# Antibody Fv mutants against the ParE toxin

The target was the ParE toxin of the parDE type II toxin-antitoxin system from Algoriphagus.

Target sequence: MEFVWTYNASEEYIQILEYLEKKWSLRVANKFVQDVDEKLELLLTNYYTFQKVEEKKVQKFLINKHITLFYLVEGKKIVLLHFWNNSQDPNKLSL

Starting Fv, with heavy (HC) and light (LC) chains each numbered sequentially: VH: EVQLVESGGGLVKPGGSLKLSCAASGFNIEDYAMSWVRQTPEKRLEWVAMIAPLTGDTYYPDSVKGRFTISRDNAKNTLYLQMSSLRSEDTAMYYCARAMYPYYFDYWGQGTLVTVSA VL: DIQMTQSPASQSASLGESVTITCLASQTIDKYLAWYQQKPGKSPQLLIYAASKLADGVPSRFSGSGSGTKFSFKISSLQAEDFVSYYCQQSYDYPLTFGGGTKLEIK

A model of the two together, with the target as the first chain:
Amino acid sequence: MEFVWTYNASEEYIQILEYLEKKWSLRVANKFVQDVDEKLELLLTNYYTFQKVEEKKVQKFLINKHITLFYLVEGKKIVLLHFWNNSQDPNKLSL
Amino acid sequence: EVQLVESGGGLVKPGGSLKLSCAASGFNIEDYAMSWVRQTPEKRLEWVAMIAPLTGDTYYPDSVKGRFTISRDNAKNTLYLQMSSLRSEDTAMYYCARAMYPYYFDYWGQGTLVTVSA
Amino acid sequence: DIQMTQSPASQSASLGESVTITCLASQTIDKYLAWYQQKPGKSPQLLIYAASKLADGVPSRFSGSGSGTKFSFKISSLQAEDFVSYYCQQSYDYPLTFGGGTKLEIK
């Protein structure tokens, strides 16, 4: 099982990091990296625990209070679609 | 292949100015954080500047803040370091480096020597 | 600022031996530590990032460990080309800071 980062997810991830680094500190940005790594490990653990996973259906997973990960499962791949700021207008989310 | 080639080093008197260039090839500098790191005659490595890829936000240690400016020309794929109010302690080999988050330096240029002496 | 205290400053060893170099951080840096090798007259080269992850193409005789404030770098089965200088670097917070370096010399 492997993670595949779409262009949108990768760009949004870097945008969040640069925002946190500028607005708060490098340390806060590094905390977000750690939060994402921990949650991705949980996704893998949940996948290996359950036999049944909905293929190609967009799912969401809370990274922290502010950021939601949108993803889907396709075969042996977990495809990362978006890192979404929860305070944004939900109508701007394109899935 | 990734390459970083610095130029513009030389001998400068205290209080003087110098602009370093770093030509990048094998990747687009707009996609990566880019940095200048210097090595003193005592072989100490010191980070001196960072520029973020998406926003172009810049960061400096207190020792050079207000005197050094990192910039880039994405069309020329070139990174710059404008140095002013130079001091003898700025004497060092200056390296251009590509940074990966969380900010380790995966590619370095060969360096360009800056000597600040009366 | 986060100070990195690297030890020893120099070390002698023989081919085939193992050596360990240590970096101590003045405050926690989690795992945000990198190790570099620098050959005479050349720029530094990345060996290890995130305390323990080998960079692409780095031989497995190099390893790193640690978290928090104490970090170790080990070279197993020393080769002739390994007798050069090594530096650690933290990226936990600005300013980014390096250890003072370790020069490894052949006995």
């Amino acid at each position: 099982m492997e993670f595949v980062w779409t262009y949108n997810a990768s760009e949004e991830y870097i945008q969040i990091l640069e925002y946190l680094e500028k607005k708060w500190s490098l340390r806060v940005a590094n905390k977000f990296v750690q939060d994402v790594d921990e949650k991705l490990e949980l996704l893998l653990t949940n996948y290996y625990t359950f036999q049944k996973v909905e293929e190609k259906k967009v799912q969401k997973f809370l990274i922290n209070k502010h950021i939601t990960l949108f993803y889907l499962v396709e075969g042996k791949k977990i495809v990362l679609l978006h890192f979404w700021n929860n305070s944004q207008d939900p109508n701007k989310l394109s899935l | 292949e990734v390459q970083l080639v610095e130029s513009g080093g030389g001998l400068v008197k205290p209080g003087g100015s110098l602009k370093l260039s770093c030509a990048a090839s094998g990747f687009n500098i707009e996609d990566y954080a880019m940095s200048w790191v210097r090595q003193t005659p005592e072989k100490r490595l010191e980070w001196v500047a960072m520029i973020a890829p998406l926003t172009g936000d810049t960061y400096y240690p207190d020792s050079v803040k207000g005197r050094f400016t990192i910039s880039r020309d994405n069309a020329k794929n070139t990174l710059y370091l404008q140095m002013s109010s130079l001091r003898s302690e700025d004497t060092a080999m200056y390296y251009c480096a590509r940074a990966m988050y969380p900010y380790y330096f995966d590619y370095w240029g060969q360096g360009t020597l800056v000597t600040v002496s009366a | 600022d986060i100070q990195m205290t690297q030890s020893p400053a120099s070390q002698s060893a023989s081919l085939g031996e193992s050596v360990t170099i240590t970096c101590l951080a003045s405050q926690t840096i989690d795992k945000y530590l990198a190790w570099y090798q620098q050959k005479p007259g050349k720029s530094p080269q990345l060996l290890i990032y995130a305390a323990s992850k080998l960079a692409d193409g780095v031989p497995s005789r190099f390893s790193g460990s640690g978290s928090g404030t104490k970090f170790s770098f080990k070279i197993s089965s020393l080769q002739a080309e390994d007798f050069v200088s090594y530096y650690c670097q933290q990226s936990y917070d600005y300013p980014l800071t390096f250890g003072g370096g370790t020069k490894l010399e052949i006995k």

All structures and outcomes here are model predictions, not laboratory measurements.

## HC Leu54 to Tyr, LC Ser91 to Thr

Changing HC Leu54 to Tyr and LC Ser91 to Thr was computed to be unfavorable. In CDR-H2, Tyr54 kept leucine's packing against target Ile14, Gln15 and Glu18 and also reached Glu11. In CDR-L3, Thr91 preserved a backbone hydrogen bond to target Asn30. These contacts did not explain the decline, and the starting design remained the running best.

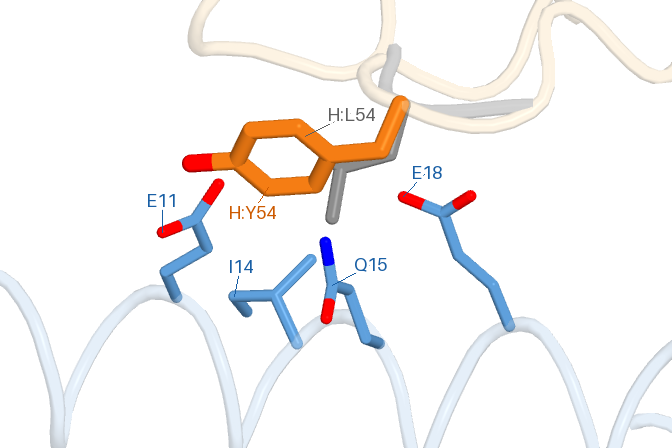
HC Leu54 to Tyr beside target Glu11, Ile14, Gln15 and Glu18, with the old side chain gray, the new one orange and target residues blue. Each close-up shows one of several predicted models, with close polar atoms joined by dashes; the text follows the consensus of the predictions, so the two can differ.

## HC Leu54 to Ile

With HC Leu54 to Ile alone, predicted affinity was essentially unchanged. Isoleucine, similarly sized and nonpolar, covered the same helical patch and added target Glu11, to no evident benefit. Leucine stayed.

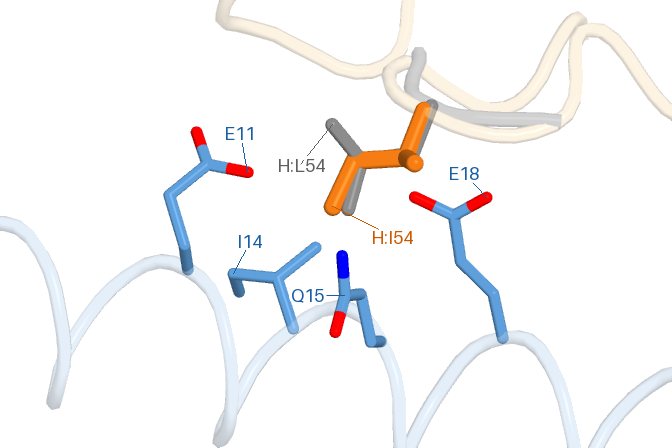
HC Leu54 to Ile with target Glu11, Ile14, Gln15 and Glu18.

## LC Tyr32 to Phe, LC Tyr94 to Phe

The mutant pairing LC Tyr32 to Phe with LC Tyr94 to Phe came out ahead in the prediction. In CDR-L1, Phe32 gave up a hydrogen bond to the target Asn30 backbone but lay against Asn30 and Gln34. In CDR-L3, Phe94 lost its hydrogen bond to target Glu21 while still packing on Glu21 and Leu26.

HC Tyr59 and Tyr101 now donated hydrogen bonds to Glu21, and Tyr101 also bonded to the target Leu17 backbone, which may have more than repaid the missing hydroxyls. Both mutations entered the running best.

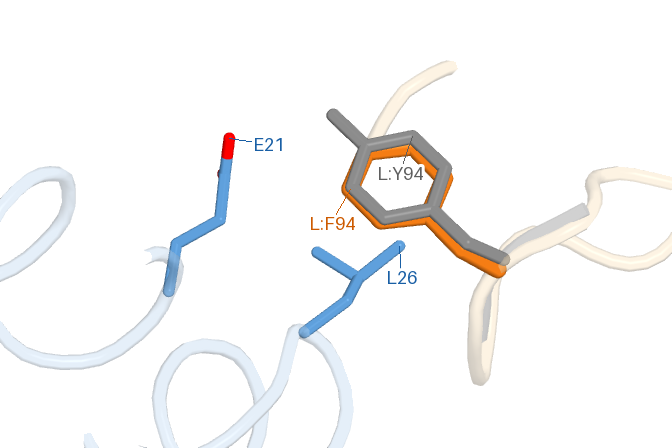
LC Tyr94 to Phe with target Glu21 and Leu26.

## HC Pro53 to Arg

HC Pro53 to Arg was predicted to boost binding. Proline had simply rested against target Glu18. Arginine formed a salt bridge with target Glu11 and a backbone hydrogen bond to Glu18, which proline, lacking an amide hydrogen, cannot donate. Both probably suited this acidic face of the helix, and Arg53 was carried forward.

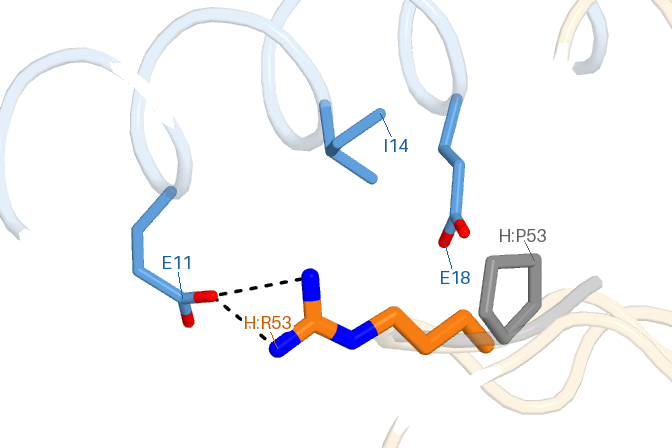
HC Pro53 to Arg with target Glu11, Ile14 and Glu18.

## HC Pro102 to Leu, LC Phe94 to Asn

Predicted affinity decreased when HC Pro102 to Leu was combined with LC Phe94 to Asn. In CDR-H3, proline had only grazed target Asn30, whereas leucine packed on Leu17, Asn30 and Val33. However, Asn94 lost the ring's hold on target Leu26, and HC Tyr59 and Tyr101 no longer bonded to Glu21. Those losses may have outweighed the new packing. Neither mutation was kept.

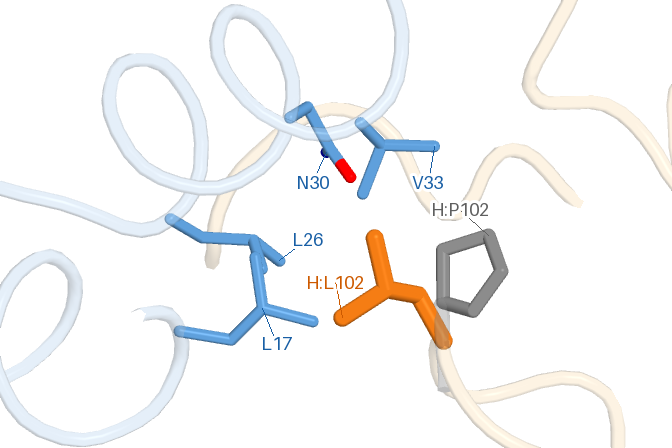
HC Pro102 to Leu with target Leu17, Leu26, Asn30 and Val33.

## HC Leu54 to Phe, HC Tyr101 to Asp, LC Phe94 to Asn

A mutant carrying HC Leu54 to Phe, HC Tyr101 to Asp and LC Phe94 to Asn came out level in the prediction. Asp101 touched only target Ile14, abandoning tyrosine's bond to Glu21 and its packing on Leu17, Leu26, Ala29 and Val33. Possibly in compensation, Phe54 reached target Glu11, Asn94 hydrogen-bonded to Glu21, and HC Asp57 formed a salt bridge with Lys22. The running best was unchanged.

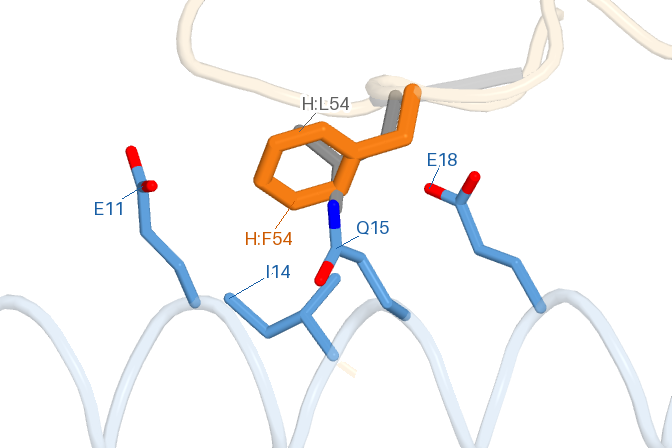
HC Leu54 to Phe with target Glu11, Ile14, Gln15 and Glu18.

## HC Leu54 to Met, HC Tyr59 to His, LC Tyr92 to Phe

Together, HC Leu54 to Met, HC Tyr59 to His and LC Tyr92 to Phe were computed to be roughly neutral. Methionine extended leucine's contacts to target Glu11, and His59 in CDR-H2 reproduced tyrosine's hydrogen bond to Glu21. Phe92 in CDR-L3 still lay against target Arg27, though their backbone hydrogen bond disappeared. None was adopted.

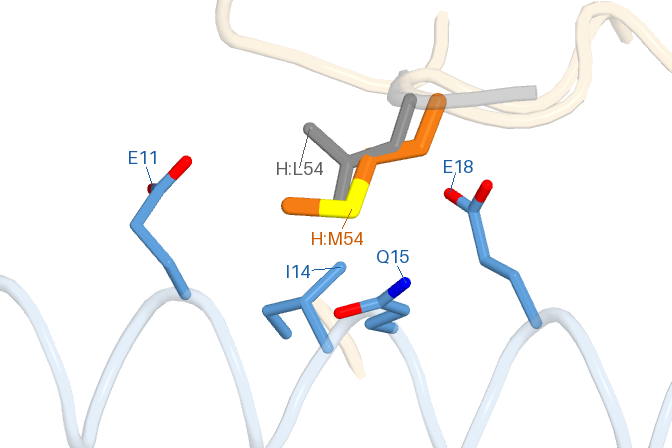
HC Leu54 to Met with target Glu11, Ile14, Gln15 and Glu18.

## HC Leu54 to Ile, alongside Arg53

Retested on the current running best, HC Leu54 to Ile again left predicted affinity about the same. It matched leucine's contacts with target Ile14, Gln15 and Glu18, suggesting that branching mattered little here. Leucine was retained.

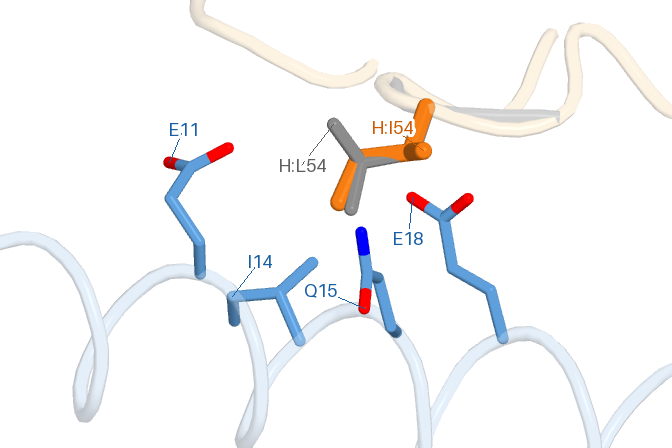
HC Leu54 to Ile with target Glu11, Ile14, Gln15 and Glu18.

## HC Thr55 to Ser

HC Thr55 to Ser, in CDR-H2, was about equal by the score. Both residues hydrogen-bonded to target Glu18 through backbone and hydroxyl, so threonine's methyl group seemed dispensable. The running best kept Thr55.

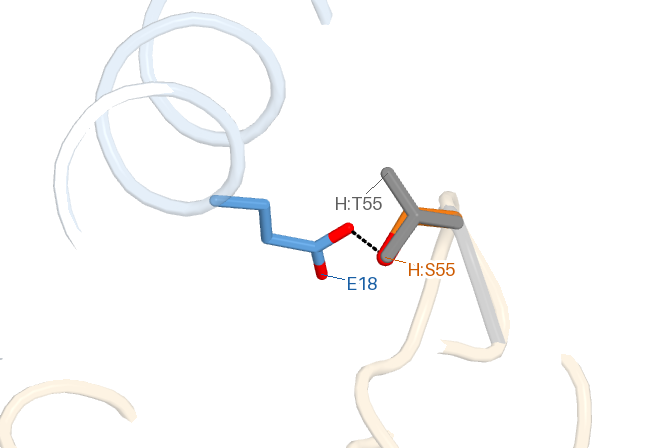
HC Thr55 to Ser with target Glu18.

## LC Phe32 to Asp, LC Tyr92 to Phe

LC Phe32 to Asp with LC Tyr92 to Phe was predicted to diminish binding. The ring at 32 had covered target Asn30, Val33 and Gln34, while the short, charged aspartate merely brushed Asn30. Phe92 preserved tyrosine's contacts, making Asp32 the likelier cause. Both were discarded.

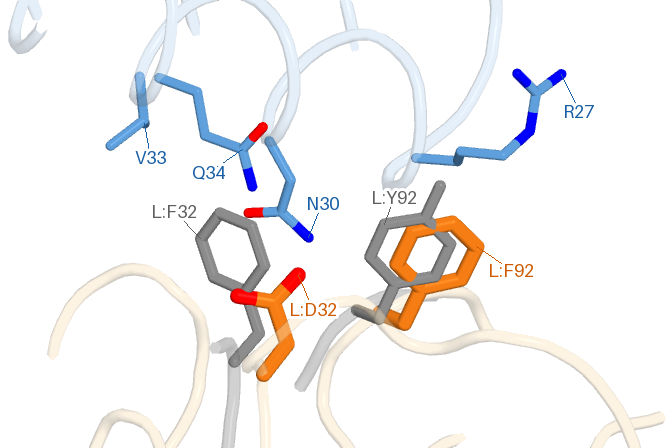
LC Tyr92 to Phe and Phe32 to Asp with target Arg27, Asn30, Val33 and Gln34.

## HC Ala52 to Leu, HC Leu54 to Asp, LC Ser91 to Thr

The combination of HC Ala52 to Leu, HC Leu54 to Asp and LC Ser91 to Thr came out behind in the prediction. Leu52 in CDR-H2 extended its packing from target Glu18 to Glu21, and Thr91 kept the backbone bond to Asn30. Asp54 lost leucine's packing and placed a negative charge near Glu18, a plausible source of repulsion. HC Tyr59 and Tyr101 also lost their bonds to Glu21. The mutant was dropped.

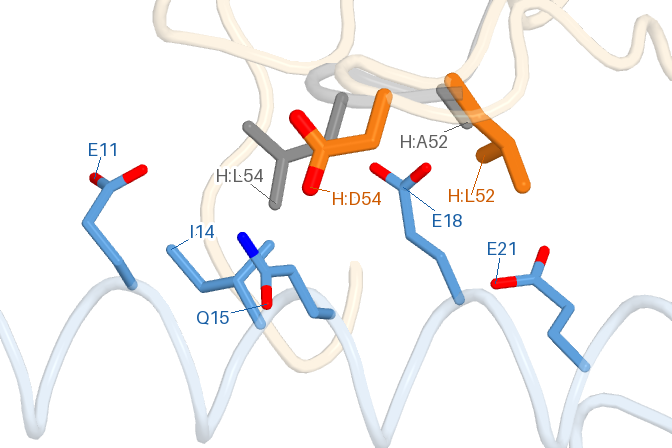
HC Leu54 to Asp and Ala52 to Leu with target Glu11, Ile14, Gln15, Glu18 and Glu21.

## HC Met50 to Leu, LC Ser91 to Ile, LC Tyr92 to Asp

The mutant with HC Met50 to Leu, LC Ser91 to Ile and LC Tyr92 to Asp was superior by the score. Asp92 replaced packing against target Arg27 with a salt bridge, keeping its backbone bonds to Arg27 and Asn30. Ile91 bonded to Asn30 through its backbone as serine had, and neither residue at 50 in CDR-H2 made lasting target contact. HC Pro102 also settled against target Val33. The charge pair was the most apparent explanation, though it was not tested alone. All three joined the running best.

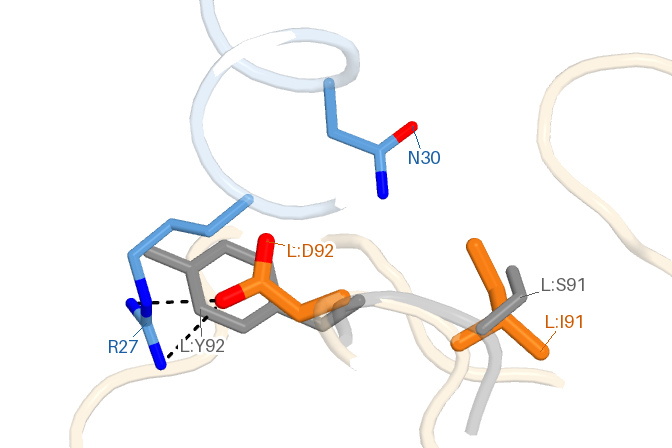
LC Tyr92 to Asp and Ser91 to Ile with target Arg27 and Asn30.

## HC Leu54 to Lys, HC Tyr103 to Val, LC Phe94 to Lys

Predicted affinity decreased sharply with HC Leu54 to Lys, HC Tyr103 to Val and LC Phe94 to Lys. Lys54 formed a salt bridge with target Glu11 but left Ile14 and Gln15. Lys94 paired with Glu21 but left Leu26. In CDR-H3, Val103 still touched target Leu26 but lost tyrosine's hydrogen bond and packing with Glu21. The new charge pairs apparently could not replace the lost contacts, and nothing was kept.

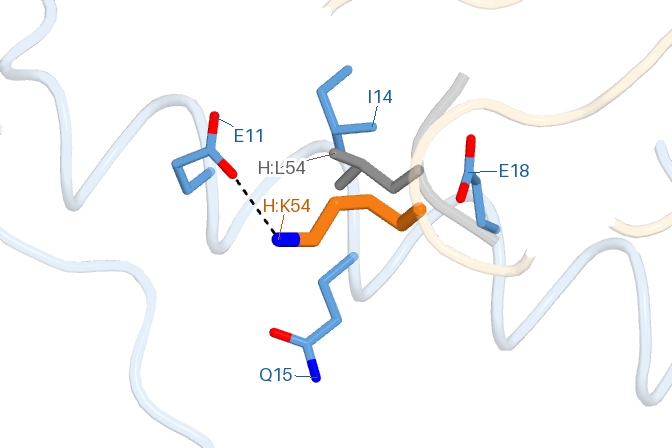
HC Leu54 to Lys with target Glu11, Ile14, Gln15 and Glu18.

## LC Leu96 to Arg

LC Leu96 to Arg, in CDR-L3, was computed to be strongly unfavorable. Either side chain only skimmed target Leu26, so direct contacts explained little. HC Tyr101 and Pro102 both lost their packing on target Val33, hinting that a bulky charge near the junction of the chains disturbed CDR-H3. Leu96 remained.

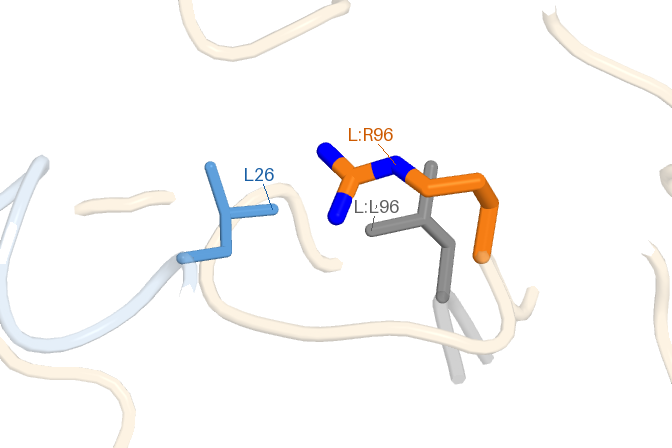
LC Leu96 to Arg with target Leu26.

## LC Phe32 to Tyr, LC Asp92 to Tyr

Reverting LC Phe32 to Tyr and LC Asp92 to Tyr was inferior by the score. Tyr32 regained its hydrogen bond to the target Asn30 backbone, but Tyr92 exchanged the Arg27 salt bridge for packing. The result was consistent with a useful charge pair at 92, although both positions changed together. Neither reversion was accepted.

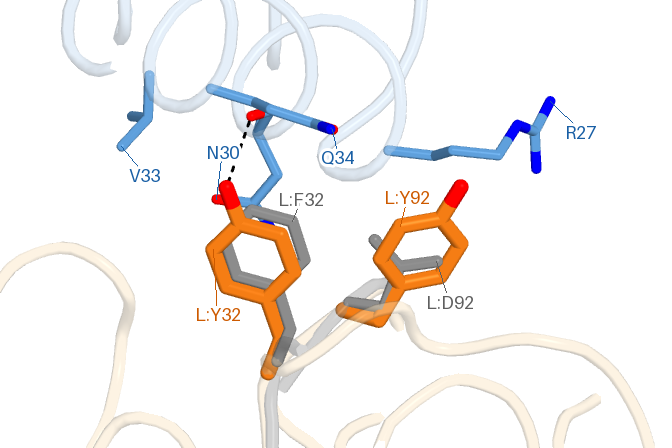
LC Asp92 to Tyr and Phe32 to Tyr with target Arg27, Asn30, Val33 and Gln34.

## Final design

The overall best carried HC Met50 to Leu and Pro53 to Arg, plus LC Tyr32 to Phe, Ser91 to Ile, Tyr92 to Asp and Tyr94 to Phe. It came out far ahead of the start in the prediction, with a confidently modelled interface.

Final sequence: VH: EVQLVESGGGLVKPGGSLKLSCAASGFNIEDYAMSWVRQTPEKRLEWVALIARLTGDTYYPDSVKGRFTISRDNAKNTLYLQMSSLRSEDTAMYYCARAMYPYYFDYWGQGTLVTVSA VL: DIQMTQSPASQSASLGESVTITCLASQTIDKFLAWYQQKPGKSPQLLIYAASKLADGVPSRFSGSGSGTKFSFKISSLQAEDFVSYYCQQIDDFPLTFGGGTKLEIK

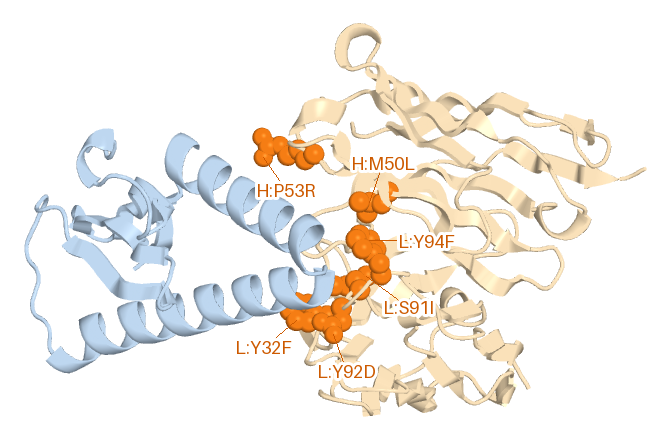
The final complex, with the target pale blue, the binder pale orange and side chains differing from the start as orange spheres.

## What the target wants from a binder

The predictions favored complementary charges at the edges of this helical site: HC Arg53 facing target Glu11 and, less directly established, LC Asp92 facing target Arg27. Between them, they favored aromatic packing and hydrogen-bond donors. HC Tyr59, Tyr101 and Tyr103 surrounded target Glu21, Tyr101 and LC Phe94 covered Leu26, and LC Phe32 rested on Asn30. Target Glu18 was held by the backbone of HC 53 to 55 and a small hydroxyl side chain at 55. HC 54 suited a nonpolar residue, with no evident gain from extra bulk.

The clearest thing to avoid was arginine at LC 96. Mutants with a charge at HC 54, aspartate at LC 32, or valine at HC 103 with lysine at LC 94 also fell behind in the prediction, always alongside other mutations. Added salt bridges were favored where the surrounding packing and hydrogen bonds largely survived.